The target is ribosome-binding factor A from Atribacterota.

Target sequence: MKSYRSQRLAELIKREIATMVLSDAADPRIKRMTITHVNITPDLKIARIFVTFPGNKNEVEESFQALLKASRFIRSHISQNIRIRYMPEIEFIYDTSLEKAYQVIDLINQIGRKNGS

Starting minibinder sequence: DPSDDLYQYGAFIYALDRLRELLRAFQGGEMTASEVLNETIALQESFIRKVPGPLSDYMQEKKDLVMDLMRRVAELMRANQ

In silico complex, binder last:
């Protein structure tokens, strides 16, 4: 399992990003972000931030690209507010797992056809 | 590393994508129910080896969902043999 230090730092980063996006974001596409999970590698060098956005495929892509363009700014802001000496590199990961699970469920239902279908 | 959330996430995505491909192949007549069942069992065994242990709460929830879906596909294919 992850160390206590990496788990605590992940919690702090998650909170800071959520606060910043809600209070400071100029781009409405980023404001709709939901952070599903933050993972920090045990060596504390990489923070992986799993995110979702509402909307159709095109809207989600635009939001994620806007987030990626803001990534460097976000990292800098977090570094200043959490006051840590070794700020990890930030990787944003678009979390498609729930979407894909629903696609599988839909196919199961189509093939299974309910009684009387 | 199996304890790495990125590795775990990749395994979840692969399994879900593979299940979708198998179900579409069944719908399209490209694979029989027996063939899809065999592939689903192999996928299940591989997935368990890739993601063996207890995980963070979020990742454990996703593992449980993926395991449930593989089980449901297998049951569906058994019913369609």
């Amino acid at each position: 399992m992850k160390s206590y230090r990496s788990q605590r730092l992940a919690e702090l980063i998650k909170r800071e990003i959520a606060t910043m996006v809600l209070s400071d974001a100029a781009d409405p596409r980023i404001k709709r972000m939901t952070i599903t999970h933050v993972n920090i590698t045990p060596d504390l060098k990489i923070a992986r931030i799993f995110v979702t956005f509402p909307g159709n495929k095109n809207e989600v892509e635009e939001s994620f690209q806007a987030l990626l363009k803001a990534s460097r700014f976000i990292r800098s802001h977090i570094s200043q507010n959490i006051r840590i000496r070794y700020m990890p590199e930030i990787e944003f990961i678009y979390d498609t797992s729930l979407e894909k699970a629903y696609q599988v469920i839909d196919l199961i239902n189509q093939i299974g056809r309910k009684n009387g279908s | 590393d199996p304890s790495d959330d990125l590795y775990q996430y990749g395994a979840f995505i692969y399994a879900l994508d593979r299940l979708r491909e198998l179900l579409r192949a069944f719908q399209g007549g490209e694979m029989t129910a027996s063939e899809v069942l065999n592939e689903t069992i192999a996928l299940q065994e591989s997935f368990i080896r890739k993601v063996p242990g207890p995980l963070s709460d979020y990742m454990q929830e996703k593992k449980d969902l993926v395991m449930d879906l593989m089980r449901r596909v297998a049951e569906l294919m058994r019913a369609n043999q």

All structures and binding effects here are computed rather than measured, so they may not hold in an experiment.

## Trial 1: Lys62Arg

Lys62, on the binder's third helix, only grazes the target's Ser97 and Leu98. What does Lys62Arg do?

The mutation is predicted to boost binding and is carried forward. Arg62 forms a hydrogen bond to target Ser97, as does the binder's Tyr58. Since the charge is unchanged, the gain probably comes from arginine's longer reach and its broad, hydrogen-bonding guanidinium group.

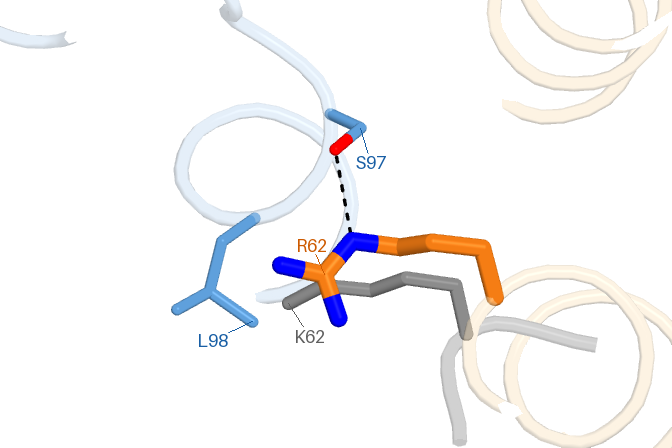
Lys62Arg, with the old side chain in gray, the new one in orange, and target Ser97 and Leu98 in blue. Only one of the repeated predictions is pictured each time, with dashes for its possible hydrogen bonds; only those that persist from model to model count as bonds in the text.

## Trial 2: Met59Arg

Nearby, the binder's Met59 rests against target His37. How does Met59Arg compare with the best design so far?

It is disfavored by the calculation, so methionine stays. Arg59 hardly reaches His37, and the binder's Asp5 loses its hydrogen bond to that histidine. A nonpolar side chain seems to fit against this ring better than a charged one.

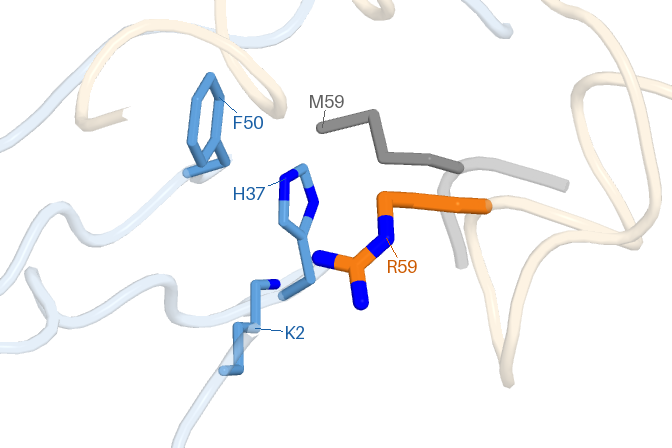
Met59Arg beside target Lys2, His37 and Phe50.

## Trial 3: Tyr9Phe

Tyr9, on the binder's first helix, lies against target Phe50 and Asp95 and hydrogen-bonds to Asp95 and the backbone of Tyr94 and Thr96. What happens when Tyr9Phe removes its hydroxyl?

The change is predicted to be tolerated, without a gain, and Tyr9 is kept. Phenylalanine preserves the packing but loses the hydrogen bonds, and binder Tyr58 lets go of target Ser97. This suggests that the ring does most of the work at position 9.

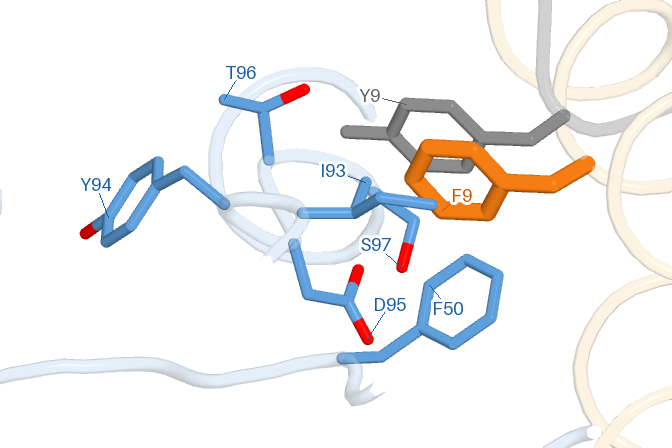
Tyr9Phe among target Phe50, Tyr94, Asp95 and Thr96.

## Trial 4: Asp5Lys

Early in the binder's first helix, Asp5 hydrogen-bonds to target His37 and touches Asn39. What follows from reversing its charge with Asp5Lys?

The modelled interface deteriorates, and the mutation is dropped. Lys5 still meets Asn39, but the bond to His37 is gone. The site probably prefers a carboxylate, which can accept a hydrogen bond where lysine's charged amine cannot.

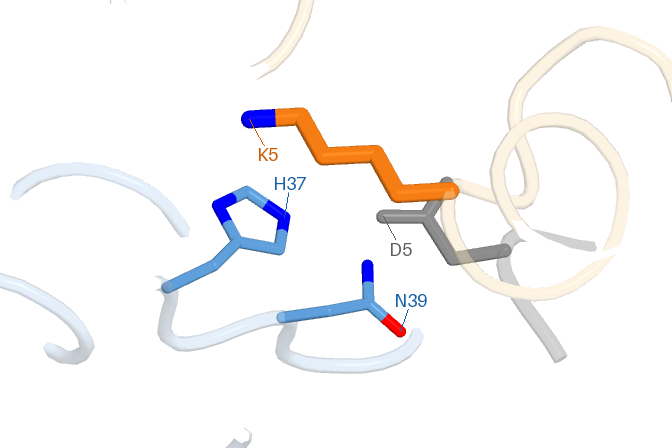
Asp5Lys next to target His37 and Asn39.

## Trial 5: Arg24Tyr

Farther along the first helix, binder Arg24 leans on target Leu107. Does an aromatic ring, introduced by Arg24Tyr, make a difference?

Predicted binding stays about the same, and Arg24 remains. Tyrosine touches the same leucine, so its ring apparently offers no more than the hydrocarbon stem of arginine.

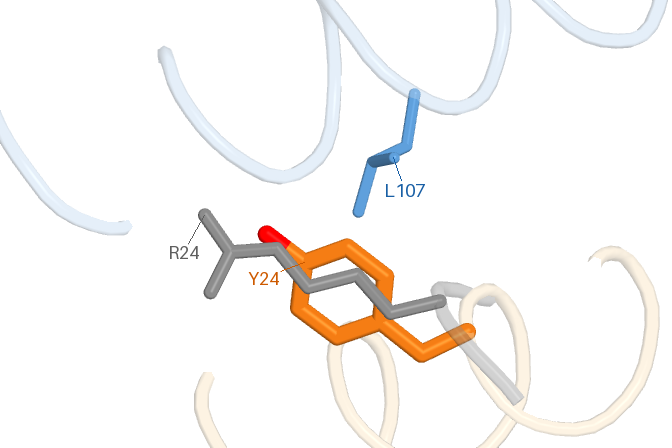
Arg24Tyr alongside target Leu107.

## Trial 6: Leu23Tyr/Leu65Phe

The binder's Leu23 contacts Leu107 and Ile111 on a target helix, while its Leu65 meets Ala101 on that helix. How does the bulkier pair Leu23Tyr/Leu65Phe fare?

Together they are predicted to diminish binding, and both leucines stay. Tyr23 additionally reaches target Ile108, and Phe65 reaches Leu98 and Ile105. However, binder Leu16, Leu76 and Asn80 lose contact with target Ser97, Ile111 and Asn115, respectively. The rings may prop the helices apart, though neither mutation can be blamed alone.

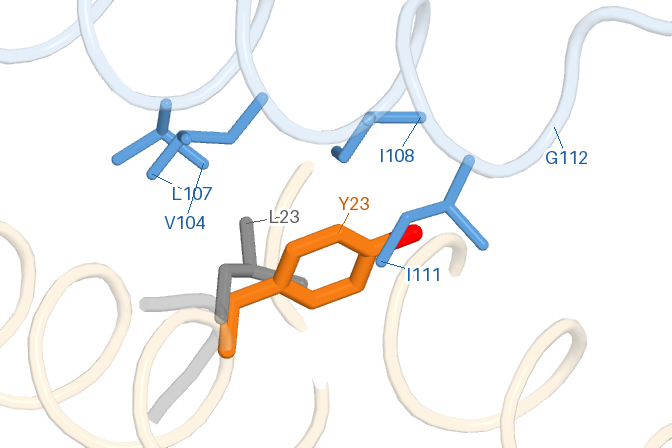
Leu23Tyr facing target Leu107, Ile108 and Ile111.

## Trial 7: Tyr9Leu/Leu65Tyr

Binder Tyr9 sits against target Phe50 and Asp95 amid hydrogen bonds, and binder Leu65 touches target Ala101. What if they trade side chains, as in Tyr9Leu/Leu65Tyr?

The swap is predicted to be damaging and is set aside. Leu9 keeps the packing partners without the hydrogen bonds, and Tyr65 finds nothing beyond Ala101. A new salt bridge from binder Arg62 to target Asp95 does not compensate. Losing the ring at position 9, adding bulk at 65, or both could be responsible.

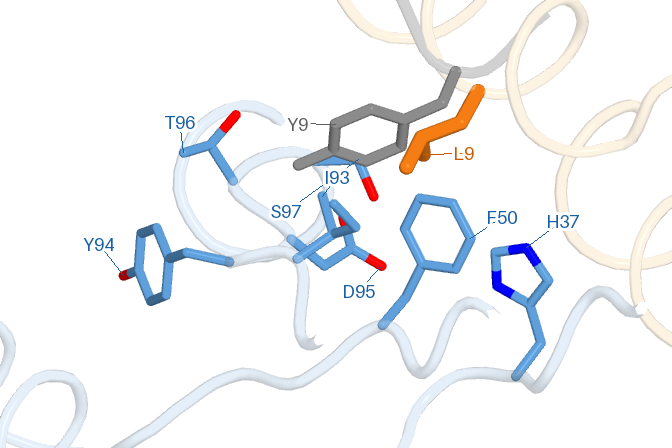
Tyr9Leu with target Phe50, Tyr94, Asp95 and Thr96.

## Trial 8: Tyr58Leu/Arg62Asn

The binder's Tyr58 covers Thr36 and His37 on a target strand and hydrogen-bonds to target Asp95 and Ser97; binder Arg62 also bonds to Ser97. What is the effect of Tyr58Leu/Arg62Asn?

The calculation disfavors the pair, and neither is kept. Leu58 retains only His37, Asn62 merely brushes it, and binder Asp5 loses its bond to it. The shorter side chains seem unable to sustain the polar network around Asp95 and Ser97, although their effects are not separated here.

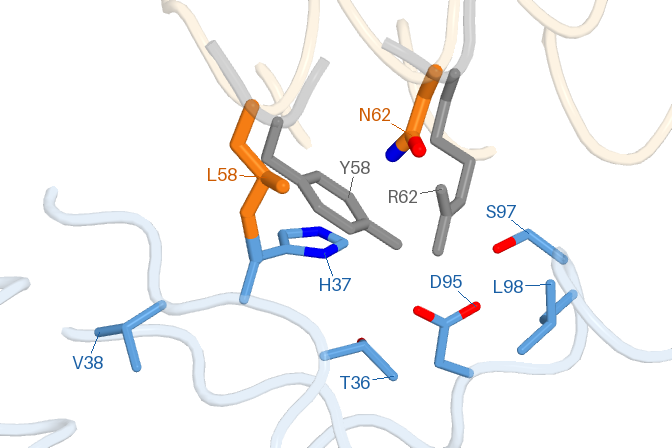
Tyr58Leu/Arg62Asn near target Thr36, His37, Asp95 and Ser97.

## Trial 9: Phe12Val/Phe26Tyr

On the binder's first helix, Phe12 has no lasting contact with the target, and Phe26 lies against target Ile111. What comes of Phe12Val/Phe26Tyr?

The modelled interface improves, and both mutations join the best design so far. Val12 just skims target Ser97, and Tyr26 stays on Ile111. Elsewhere, binder Arg62 gains a salt bridge to target Asp95, while binder Tyr58 loses its bond to Ser97. The mutated residues' own contacts do not explain the gain; a subtle repositioning might, but neither mutation can be credited alone.

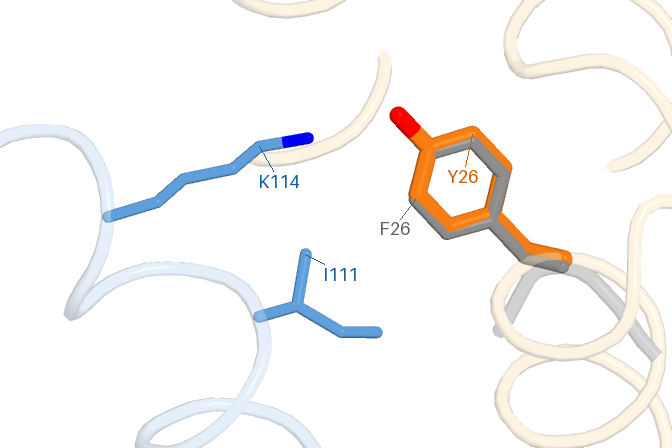
Phe26Tyr beside target Ile111 and Lys114.

## Trial 10: Arg62Ile

Binder Arg62 now forms a salt bridge with target Asp95, hydrogen-bonds to Ser97 and touches Leu98. How does the nonpolar replacement Arg62Ile compare?

It is predicted to diminish binding, so arginine is retained. Ile62 nestles against Ser97 and Leu98 but can make neither polar interaction, and binder Asp5 loses its bond to target His37. In line with the lysine and asparagine variants, this position appears to reward arginine's combination of reach, charge and hydrogen bonding.

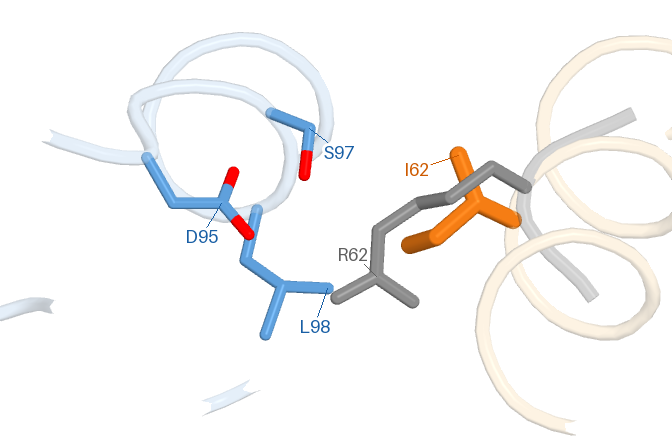
Arg62Ile with target Asp95, Ser97 and Leu98.

## Trial 11: Tyr58Phe

The ring of binder Tyr58 rests on target Thr36 and His37, and its hydroxyl bonds to Asp95. What does removing that hydroxyl with Tyr58Phe do?

This mutation is disfavored by the calculation and is not taken forward. Phe58 keeps the ring contacts but loses the bond to Asp95. That bond is the likely difference, so a hydroxyl that seems dispensable at position 9 appears to matter at 58.

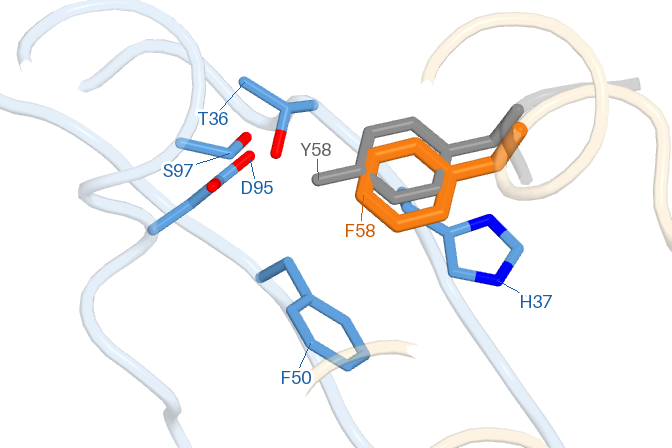
Tyr58Phe among target Thr36, His37 and Asp95.

## Trial 12: Tyr9Lys

Binder Tyr9 touches both the aromatic Phe50 and the acidic Asp95 of the target, bonding to the latter and to nearby backbone. How does a positive charge fare here, with Tyr9Lys?

The modelled interface deteriorates sharply, and tyrosine stays. Lys9 still touches both residues and forms a salt bridge with Asp95, but the backbone bonds vanish and binder Arg62 loses its own bridge to Asp95. Lysine probably just takes over an existing charge partner while giving up the ring beside Phe50.

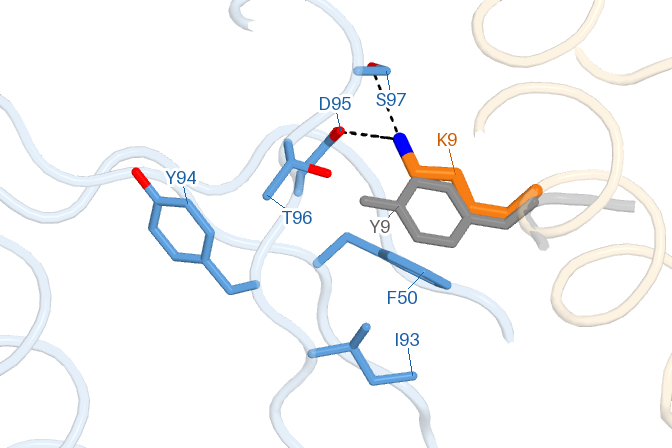
Tyr9Lys near target Phe50, Tyr94, Asp95 and Thr96.

## Trial 13: Asp5Glu

In the best design so far, binder Asp5 hydrogen-bonds to target His37 and Asn39. What happens when Asp5Glu lengthens the side chain but keeps its charge?

The mutation is predicted to be advantageous and is adopted. Glu5 gives up the hydrogen bond to Asn39 but keeps the one to His37, lies against both, and forms a salt bridge with target Lys2. Aspartate made that bridge in the starting design, so the extra methylene may simply make Lys2 and His37 easier to engage together.

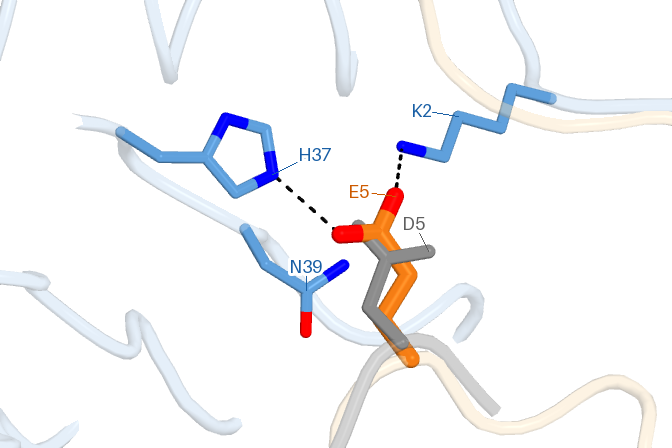
Asp5Glu with target Lys2, His37 and Asn39.

## Trial 14: Arg24Leu

Binder Arg24 still lies against target Leu107. Does a purely aliphatic side chain, from Arg24Leu, change anything?

The calculation shows no clear preference, so Arg24 is kept. Leu24 holds the same contact, while binder Arg20 loses both a hydrogen bond to target Gln103 and a close approach to the like-charged Lys100, changes that may offset each other. Arginine, tyrosine and leucine all seem to give Leu107 enough nonpolar surface.

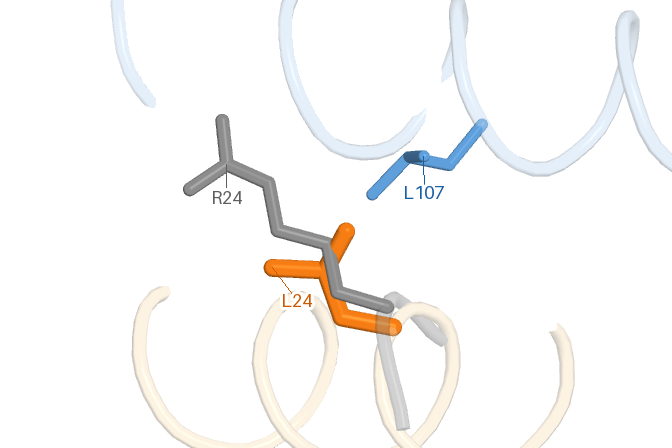
Arg24Leu next to target Leu107.

## Trial 15: Arg72Leu

Arg72, on the binder's third helix, makes only glancing contact with target Ile105, Ile108 and Asn109. What does Arg72Leu do beside this largely nonpolar patch?

The modelled interface is about as good as before, and the mutation is left out. Leu72 only brushes Ile108. The position is probably too peripheral for either side chain to contribute much.

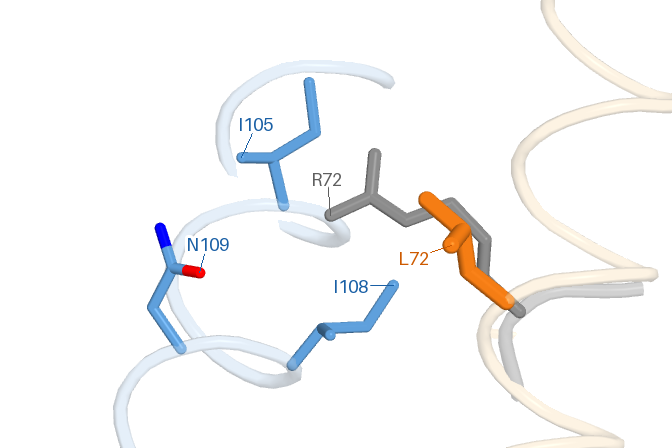
Arg72Leu near target Ile105, Ile108 and Asn109.

## Trial 16: Tyr26Arg/Leu76Lys

At one end of the interface, binder Tyr26 touches target Ile111, and binder Leu76 touches Ile108 and Ile111. What results from making both positively charged with Tyr26Arg/Leu76Lys?

The pair is predicted to be tolerated but brings no advantage, and is not retained. Arg26 stays on Ile111 and Lys76 on Ile108, although Lys76 and binder Gln27 no longer meet Ile111. Their long stems may supply enough packing while the charged tips face water.

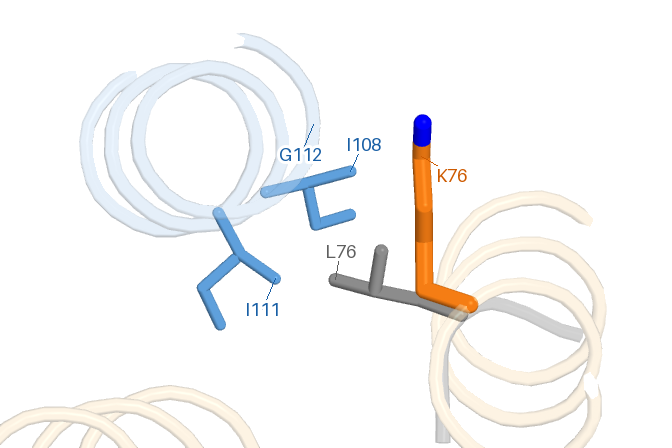
Leu76Lys beside target Ile108, Ile111 and Gly112.

## Trial 17: Met70Phe

Met70, on the binder's third helix, has no consistent partner on the target. What is the effect of Met70Phe?

Predicted binding is essentially unchanged, and methionine remains. Phe70 does not engage the target either, which likely explains the indifference.

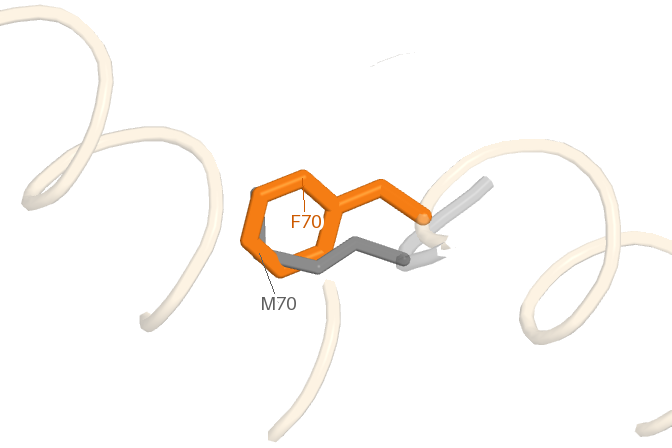
Met70Phe, with no target residue close enough to be drawn.

## Trial 18: Tyr9Phe

With Val12, Tyr26 and Glu5 now in the binder, its Tyr9 rests on target Phe50 and Asp95 and hydrogen-bonds to Asp95 and the Thr96 backbone. How does Tyr9Phe fare in this setting?

Again it is predicted to be neutral, and Tyr9 stays. Phe9 keeps the packing and also reaches target Ile93, while the hydrogen bonds and the bridge from binder Glu5 to target Lys2 are lost. Across the variants at position 9, the aromatic ring looks like the feature that counts.

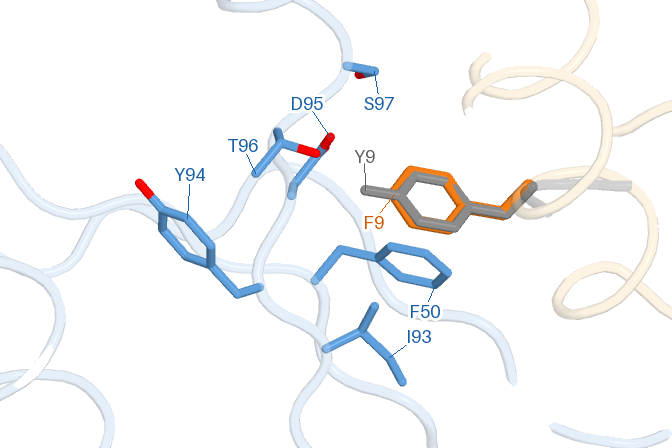
Tyr9Phe among target Phe50, Ile93, Asp95 and Thr96.

## What the predictions favor

The best design overall carries Asp5Glu/Phe12Val/Phe26Tyr/Lys62Arg. The calculation favors it over the start by a wide margin, and its interface is predicted with confidence.

Final sequence: DPSDELYQYGAVIYALDRLRELLRAYQGGEMTASEVLNETIALQESFIRKVPGPLSDYMQERKDLVMDLMRRVAELMRANQ

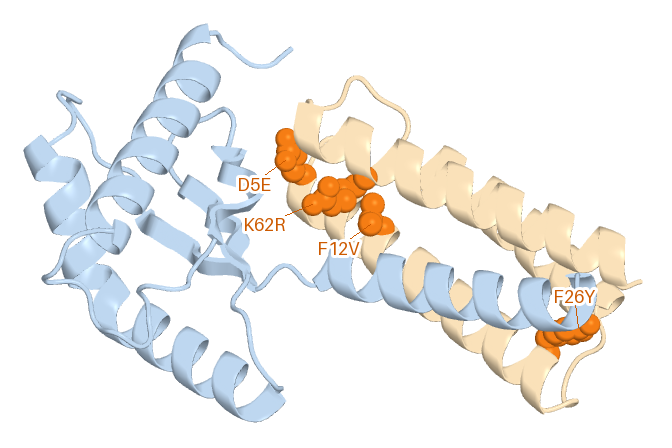
The final complex, with the target in pale blue, the binder in pale orange, and the side chains that differ from the start as orange spheres.

Around the target's strands and Asp95, the predictions favor specific chemistry. Binder position 5 does best with an acid, preferably glutamate, facing target Lys2 and His37. Position 9 calls for an aromatic ring against target Phe50, with the hydroxyl optional. Tyrosine at 58 and arginine at 62 supply polar bonds to target Asp95, and methionine at 59 is preferred to arginine beside target His37. Valine at 12 and tyrosine at 26 are supported only as a pair.

Along the target helix from Ala101 to Ile111, the modelled interface rests on aliphatic binder residues: Leu16, Leu19, Leu23, Leu65, Leu69, Val73 and Leu76. Not all are varied here, but both designs with an aromatic ring at 65 are disfavored, each with a second mutation. The substitutions at 24, 70 and 72, and the paired charges at 26 and 76, make little predicted difference.

The predictions argue against lysine at binder position 5 and especially at 9, against stripping the polar groups from 58 or 62, and against enlarging 23 and 65 together. They favor new contacts that leave the key existing ones in place.